Designing a minibinder against the transcriptional antiterminator Rof from Marinobacterium

Target sequence: MHSYKPINCEVHDGFELACMRRLRYEVHWRHADGTLMQDRIEFVDLESPRGEEYLIARSSHGEPLRIRLDHIISKLPY

Starting binder sequence: SEIKELIEKLSKEELEKALKLVEEVREKMKKDPDAIYDLLLAAIKAGMASSPEGKLVVEILADAVGGHDHEIARKTVEEAIKDIKKRIKELN

The two are predicted to dock like this:
């Protein structure tokens, strides 16, 4: 069972702002298997099923992405 | 936690190697709090996780950046250093 590291409210608000603005930004993240992922993604929405927070995004090719926030390893603009 | 499991599993020599690397990251973070992001990416791309000590380093850095807060990252790195040192002392 992979543990989830919750983020503070100020960081969460930054993700919300990025989604409101439909920010397009270069992001690196780790897949659950540890594989490094990289794309210029469009921030779309946040969801928090069972207390784990996920970014809903679109890939540079328009495909849907769902990324747990604590797996994002890029410095964010906010 | 996976980090604690790795710390308990690794040999003293592997822990000493990991400690040196994590301490170097801590020192770079003092000069530039954002250095940890580039260091983590470089470590993953270089295949550092293929060794036990390198995997421990990568998992510590990944945990540290996952909160998206520079103070959380600093505290996570310091706690990991403390845990590694404690385990090395137990193995003496």
């Amino acid at each position: 069972m992979h543990s989830y590291k919750p983020i503070n409210c100020e960081v969460h608000d930054g993700f919300e702002l990025a989604c409101m603005r439909r920010l397009r930004y270069e992001v690196h993240w780790r897949h659950a298997d540890g594989t490094l992922m990289q794309d210029r993604i469009e921030f779309v929405d946040l969801e928090s099923p069972r207390g784990e927070e996920y970014l809903i995004a679109r890939s540079s090719h328009g495909e849907p992405l769902r990324i747990r926030l604590d797996h994002i390893i890029s410095k964010l603009p906010y | 936690s996976e980090i604690k499991e790795l710390i308990e599993k690794l040999s003293k020599e592997e822990l000493e190697k990991a400690l040196k690397l994590v301490e170097e990251v801590r020192e770079k973070m003092k000069k530039d709090p954002d250095a940890i992001y580039d260091l983590l990416l470089a470590a993953i791309k270089a295949g550092m996780a293929s060794s036990p000590e390198g995997k421990l380093v990568v998992e510590i850095l990944a945990d540290a950046v996952g909160g998206h807060d520079h103070e959380i990252a600093r505290k996570t790195v310091e706690e990991a250093i403390k845990d590694i040192k404690k385990r090395i002392k137990e193995l003496n």

All structures and binding effects described here are computed predictions, not measurements.

1. What does p.Tyr37Met + p.Ile44Val do to the starting binder, the first parent? In its third helix, Tyr37 rests against target Ile73, Ser74 and Lys75, and Ile44 against target Leu36. The mutant ranks far lower and cannot be placed reliably on Rof. Both side chains shrink, so lost packing is a plausible cause.

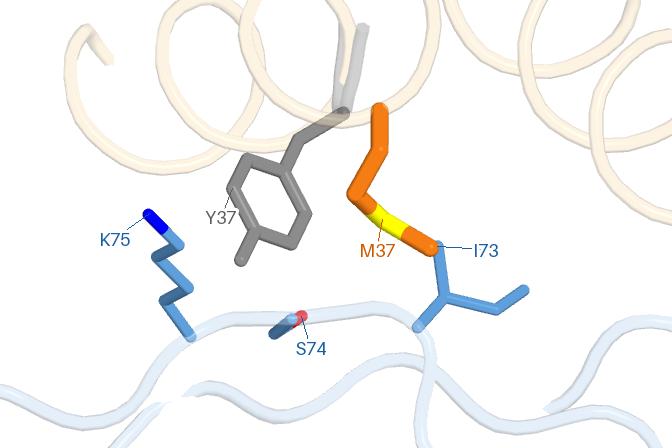
p.Tyr37Met is shown with the old side chain in gray, the new one in orange and target Ile73, Ser74 and Lys75 in blue. Only one of the repeated predictions is pictured each time, with dashes for its possible hydrogen bonds; the discussion ignores those that don't recur across predictions.

2. How does p.Leu41Asp + p.Val65Phe fare? Binder Leu41 touches target His28, Leu36 and Ile73, and Val65, in helix 4, also meets that isoleucine. The pair is predicted to be severely damaging, with no dependable binding geometry. A charge beside nonpolar residues, an oversized ring, or both may be responsible.

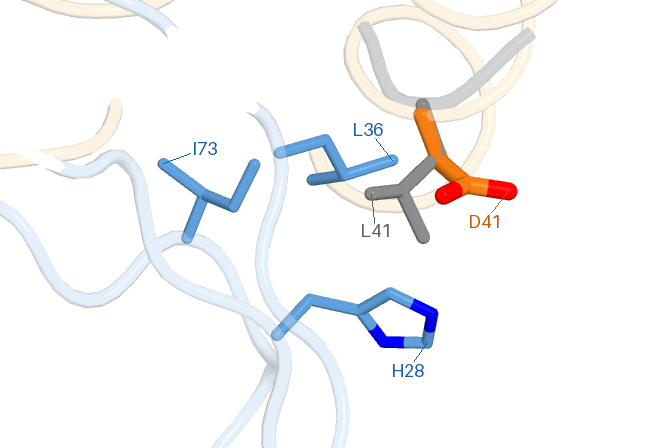
p.Leu41Asp is overlaid on the parent's pose beside target His28, Leu36 and Ile73.

3. What follows from p.Tyr37Phe + p.Ala62Leu? Binder Tyr37 lies along target Ile73 to Lys75, while Ala62 in helix 4 grazes target Arg30. This mutant scores far below the parent, and its placement is uncertain. The missing hydroxyl could matter, but so could crowding by leucine.

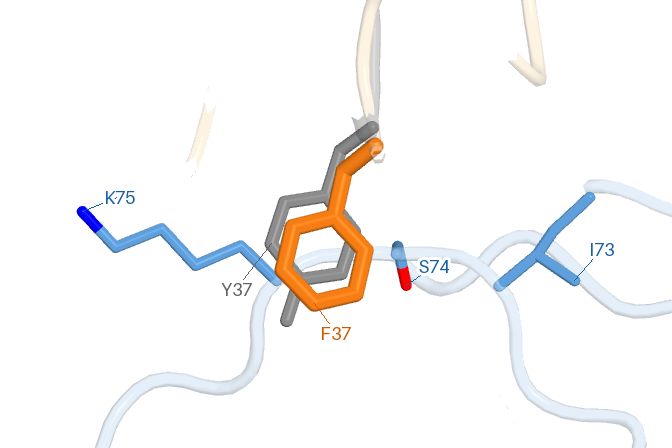
p.Tyr37Phe appears with target Ile73, Ser74 and Lys75.

4. Where does p.Leu41Asn + p.Ile44Ala rank? Both original residues contact Leu36 on a target strand, and Leu41 also reaches target His28 and Ile73. It ranks lower than the parent. No trustworthy complex emerges, perhaps because too much hydrophobic surface leaves one face of helix 3.

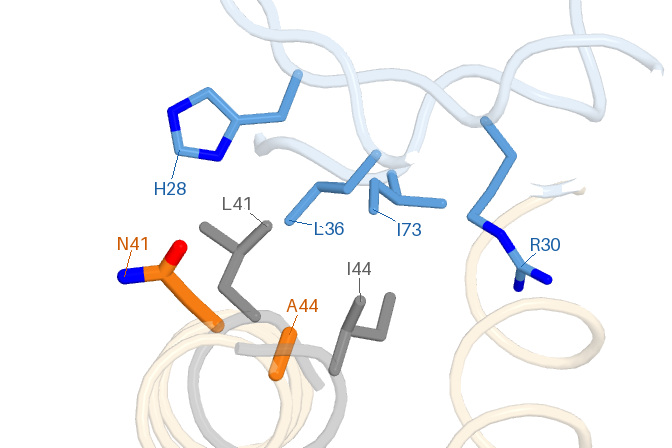
p.Leu41Asn + p.Ile44Ala is drawn with target His28, Arg30, Leu36 and Ile73.

5. What is the effect of p.His68Tyr + p.Thr76Glu? His68, in a binder loop, nestles among target Val11, Phe15, Ile72 and Leu76 and hydrogen-bonds to the backbone of target Leu69 and Ile72. Thr76, in helix 5, hydrogen-bonds to target Lys5. The substitutions are predicted to impair binding greatly. The new contacts are unresolved, but tyrosine may be too long to reproduce histidine's fit and bonds.

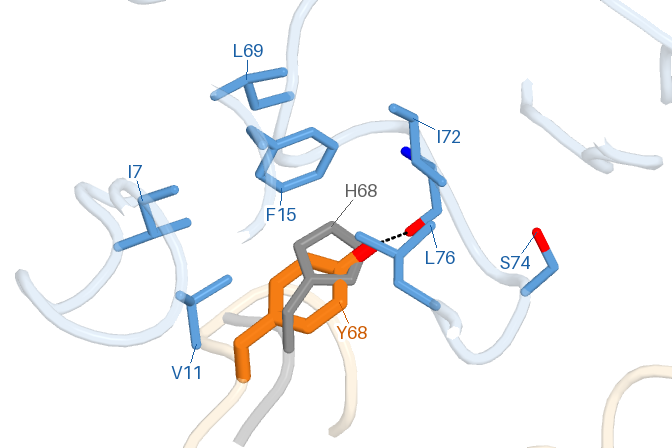
p.His68Tyr is shown among target residues including Val11, Phe15, Leu69, Ile72 and Leu76.

6. How does p.Tyr37Trp + p.Ile44Glu compare with the parent? There, Tyr37 covers target Ile73 to Lys75 and Ile44 meets target Leu36. The mutant scores below it. Trp37 keeps target Ser74 and Lys75 but not Ile73, and Glu44 trades its packing for a salt bridge to target Arg30. Binder Asp69 gains a hydrogen bond to target Asn8, while Asp63 loses one to target Lys5. The new polar contacts apparently do not repay the losses.

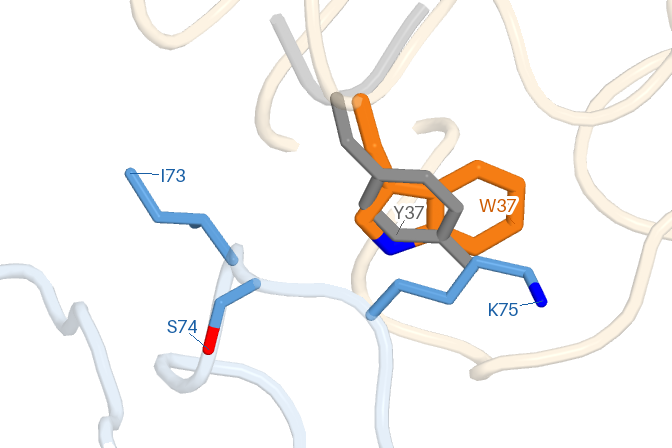
p.Tyr37Trp is seen beside target Ile73, Ser74 and Lys75.

7. What happens with p.Tyr37Pro + p.Val58Asp? Binder Tyr37 leans on the target's Ile73 to Lys75 loop, and Val58 in helix 4 only brushes target Arg30. The result ranks lower, without a well-defined position on Rof. Proline removes the aromatic ring and may distort helix 3, though the aspartate could contribute.

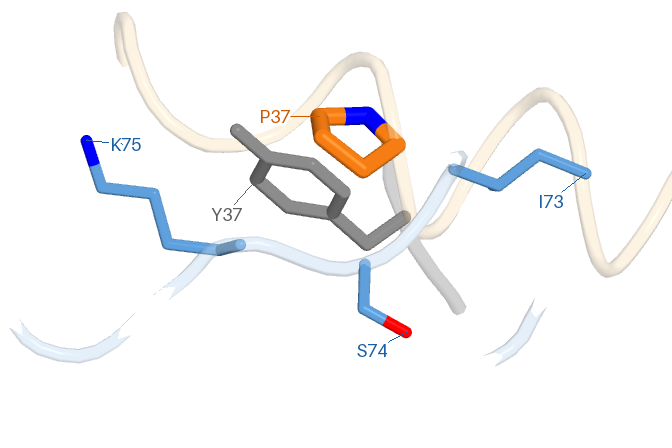
p.Tyr37Pro is drawn with target Ile73, Ser74 and Lys75.

8. What about p.Lys45Arg + p.His68Phe? Binder Lys45, in helix 3, lies against target Leu36, and His68 sits by target Val11 and Phe15, bonded to nearby backbone. This combination is predicted to be highly damaging, and no reliable arrangement is found. Arginine preserves the charge, whereas a phenyl ring cannot make histidine's hydrogen bonds, so position 68 is the likelier cause.

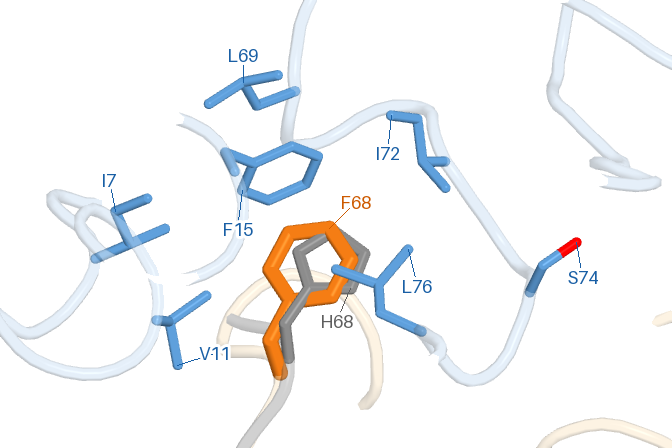
p.His68Phe appears among target residues including Val11, Phe15, Leu69, Ile72 and Leu76.

9. Does p.Pro52Glu + p.Asp63Ser alter the ranking? In helix 4, Pro52 has no lasting contact with Rof, while Asp63 holds target Lys5 through a salt bridge and a backbone hydrogen bond. The pair is predicted to be tolerated, ranking about level, and the parent is kept. Neither new residue engages the target steadily. Binder Thr76 also releases target Lys5, and Asp69 bonds to target Asn8, so the lysine contacts seem dispensable or replaceable.

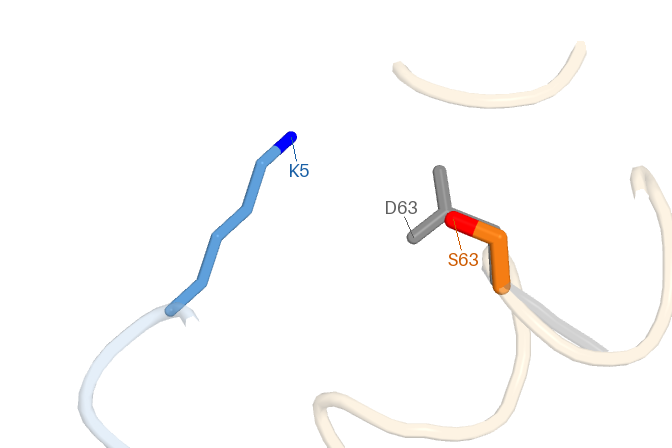
p.Asp63Ser is shown with target Lys5.

10. How does the binder respond to p.Ile44Gln + p.Ala62Asp? Its Ile44 presses on target Leu36, and Ala62 is just within reach of target Arg30. The mutant ranks far below the parent. With no credible complex to inspect, one possibility is that two polar replacements disturb nonpolar packing at the interface or between the binder's helices.

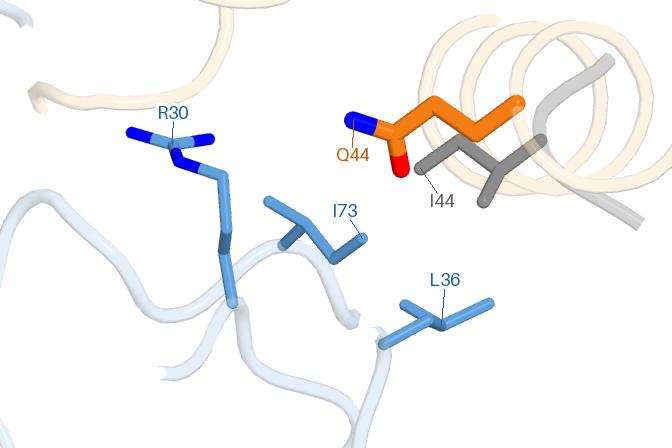
p.Ile44Gln is seen with target Arg30, Leu36 and Ile73.

11. What comes of p.Leu40Val + p.Leu41Pro? Both helix 3 leucines touch target Ile73, and Leu41 also meets target His28 and Leu36. The change is predicted to impair binding. Val40 still reaches target Ile73, but Pro41 and Tyr37 do not. Binder Lys45 and Asp69 gain hydrogen bonds to target Gln38 and Asn8, respectively, which strain from a proline within the helix may outweigh.

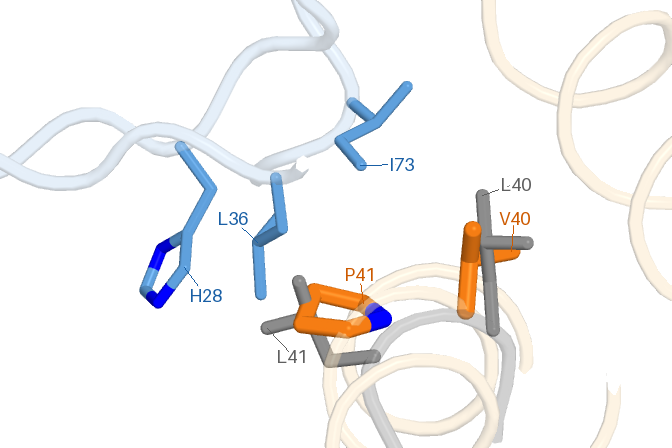
p.Leu40Val + p.Leu41Pro appears beside target His28, Leu36 and Ile73.

12. Where does p.Glu59Ser + p.Asp63Ser land? These helix 4 acids form salt bridges, Glu59 with target Arg30 and Asp63 with target Lys5. It scores below the parent. Ser63 hydrogen-bonds to the lysine, Ser59 finds no stable partner, and binder Tyr37 and Leu41 slip off target Ile73. Since p.Asp63Ser is tolerated in mutant 9, losing the Glu59 bridge is the more probable cause.

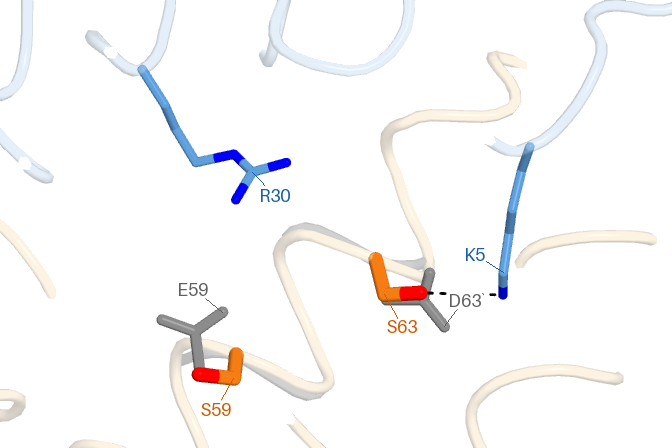
p.Glu59Ser + p.Asp63Ser is drawn with target Lys5 and Arg30.

13. What does p.His68Tyr + p.Ile72Val bring? Binder His68 bonds to the backbone of target Leu69 and Ile72, while the binder's own Ile72, in helix 5, skims target Lys5 and Asn8. The mutant ranks much lower, and its binding mode is unclear. Together with mutants 5 and 8, this suggests that larger rings cannot replace His68, although each carries a second substitution.

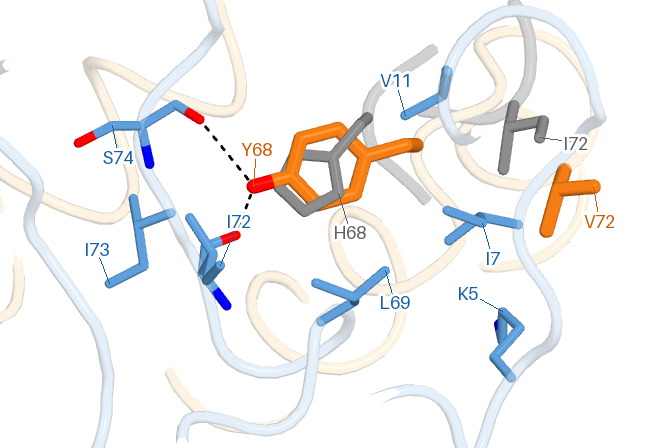
p.His68Tyr + p.Ile72Val is shown with target residues including Lys5, Val11, Leu69 and Ile72.

14. How does p.Asp34Trp + p.Val58Glu score? Asp34, in helix 3, packs against target Lys75 and pairs with its charge, and Val58 lies at the fringe of target Arg30. The substitutions are predicted to be damaging. Trp34 keeps the packing without the salt bridge, and Glu58 remains peripheral. Binder Tyr37 loses target Lys75, and Val65 loses target Ile73, so the bulky indole may both forfeit an attraction and unsettle other contacts.

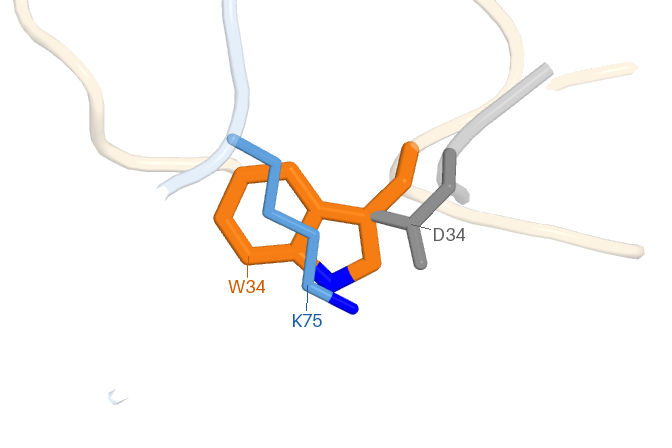
p.Asp34Trp is seen beside target Lys75.

15. What happens with p.Leu41Thr + p.Gly67Phe? Binder Leu41 contacts target His28, Leu36 and Ile73, and loop residue Gly67 lightly touches target Lys5, Ile7 and Val11. This mutant ranks higher and becomes the parent. Thr41 hydrogen-bonds to target His28, Phe67 and Asp63 pack against target Lys5, and Lys45 and Asp69 bond to target Gln38 and Asn8. Binder Tyr37 leaves target Ile73, and Asp63 and His68 lose their backbone bonds with target Lys5 and Ile72. A short hydroxyl side chain may suit the target histidine, and a ring the lysine's aliphatic stem, but neither substitution can be credited alone.

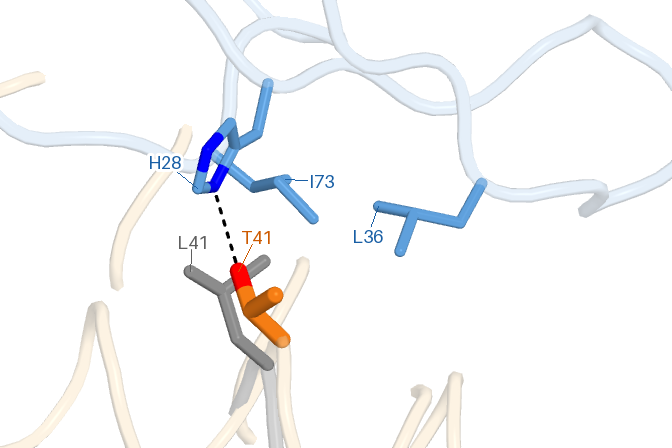
p.Leu41Thr appears with target His28, Leu36 and Ile73.

16. How does p.Tyr37Asp + p.Val58Trp fare on this parent? Binder Tyr37 now rests on target Ser74 and Lys75, and Val58 scarcely meets target Arg30. A large drop in rank follows, with no convincing placement. Removal of the tyrosine ring or added bulk in helix 4 could explain it.

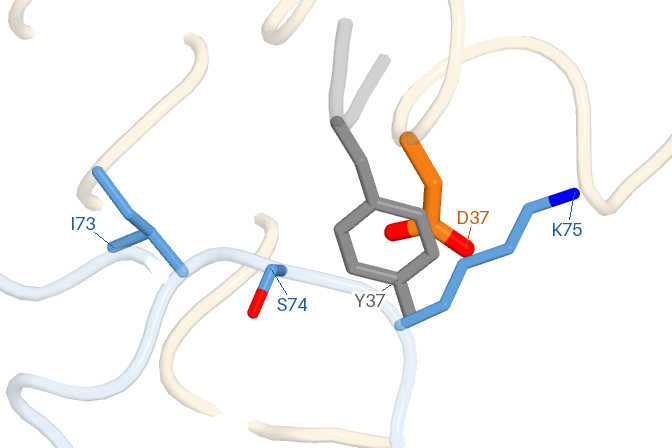
p.Tyr37Asp is drawn beside target Ile73, Ser74 and Lys75.

17. What is the effect of p.Leu40Ile + p.Phe67Asn? Binder Leu40 sits against target Ile73, and Phe67 against target Lys5. The pair is predicted to improve binding and is carried forward as the new parent. Ile40 keeps the same partner, and Asn67 hydrogen-bonds to the backbone of target Lys5 and Pro6, while binder Asp63 stops packing against that lysine. The amide plausibly suits exposed loop backbone better than a ring does, though isoleucine may also help.

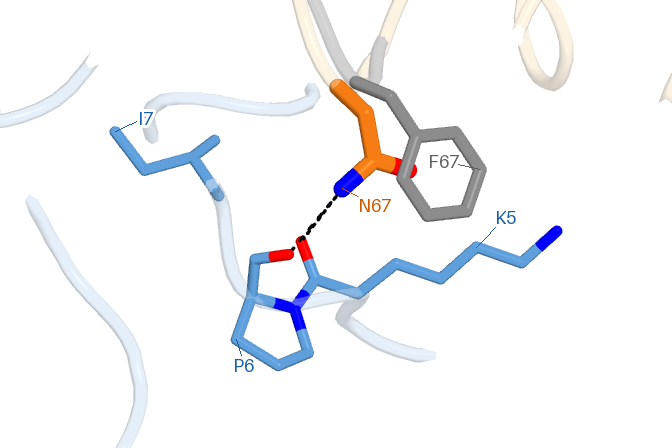
p.Phe67Asn is shown with target Lys5, Pro6 and Ile7.

18. Where does p.Glu2Trp + p.Gly66His rank? Glu2, in helix 1, grazes target Met1, and Gly66, ending helix 4, makes glancing contact with target Ile7, Leu69 and Asp70. It scores far below the parent. Trp2 has no steady partner, His66 packs against target Asp70, and Thr41 adds packing with target His28. However, binder Asn67 loses its backbone bonds and His68 loses target Phe15, suggesting that bulk at position 66 displaces the adjoining loop.

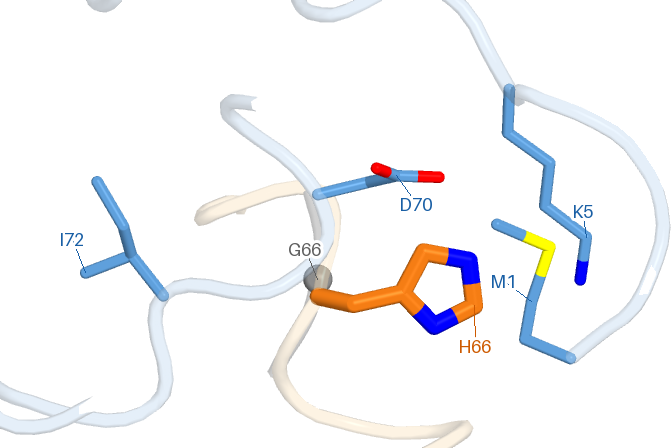
p.Gly66His is seen with target Met1, Lys5, Asp70 and Ile72.

19. What follows from p.Tyr37Thr + p.Gly66His? Binder Tyr37 lies on target Ser74 and Lys75, and Gly66 borders target Ile7, Leu69 and Asp70. These substitutions are predicted to impair binding severely, and the complex is too uncertain to read. Lost aromatic packing and a disturbed loop may both contribute.

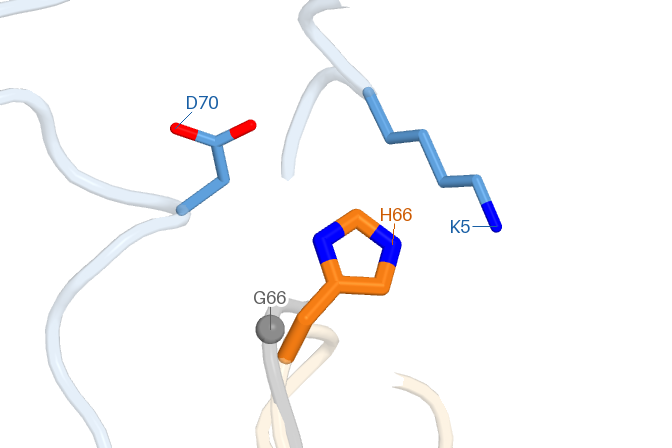
p.Gly66His appears beside target Lys5 and Asp70.

The best design overall is mutant 17, which differs from the start by p.Leu40Ile + p.Leu41Thr + p.Gly67Asn. It ranks far higher than the starting binder, and its interface is predicted with moderate confidence.

Final binder sequence: SEIKELIEKLSKEELEKALKLVEEVREKMKKDPDAIYDLITAAIKAGMASSPEGKLVVEILADAVGNHDHEIARKTVEEAIKDIKKRIKELN

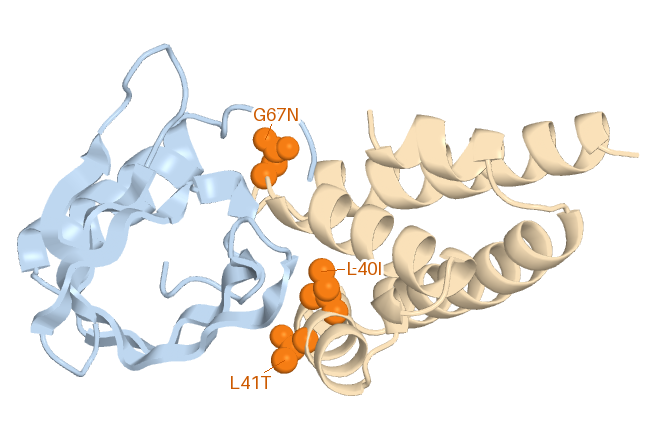
The whole final complex shows the target in pale blue, the binder in pale orange and the side chains that differ from the start as orange spheres.

What does Rof want from a binder? Because all substitutions come in pairs, the preferences of single positions are inferred. In the binder loop, the predictions favor side chains that hydrogen-bond to target backbone: His68, which also fits among target Val11, Phe15, Ile72 and Leu76, and Asn67, facing target Lys5 and Pro6. Glycine is preferred just before them, at position 66.

Along helix 3, they favor Tyr37 against target Ser74 and Lys75, aliphatic side chains at 40 and 44 for target Ile73 and Leu36, and a small hydrogen-bonding threonine at 41 for target His28. Binder Val65 adds nonpolar contact with target Ile73. Acids at binder positions 34 and 59 complement target Lys75 and Arg30, whereas the acid at 63 appears less important.

The predictions disfavor larger aromatic rings at binder position 68, bulk at 66, proline in helix 3, and the tested replacements of Tyr37 and Ile44. They also caution against judging a design by one added hydrogen bond, since those to target Asn8 and Gln38 appear in both higher- and lower-ranking mutants.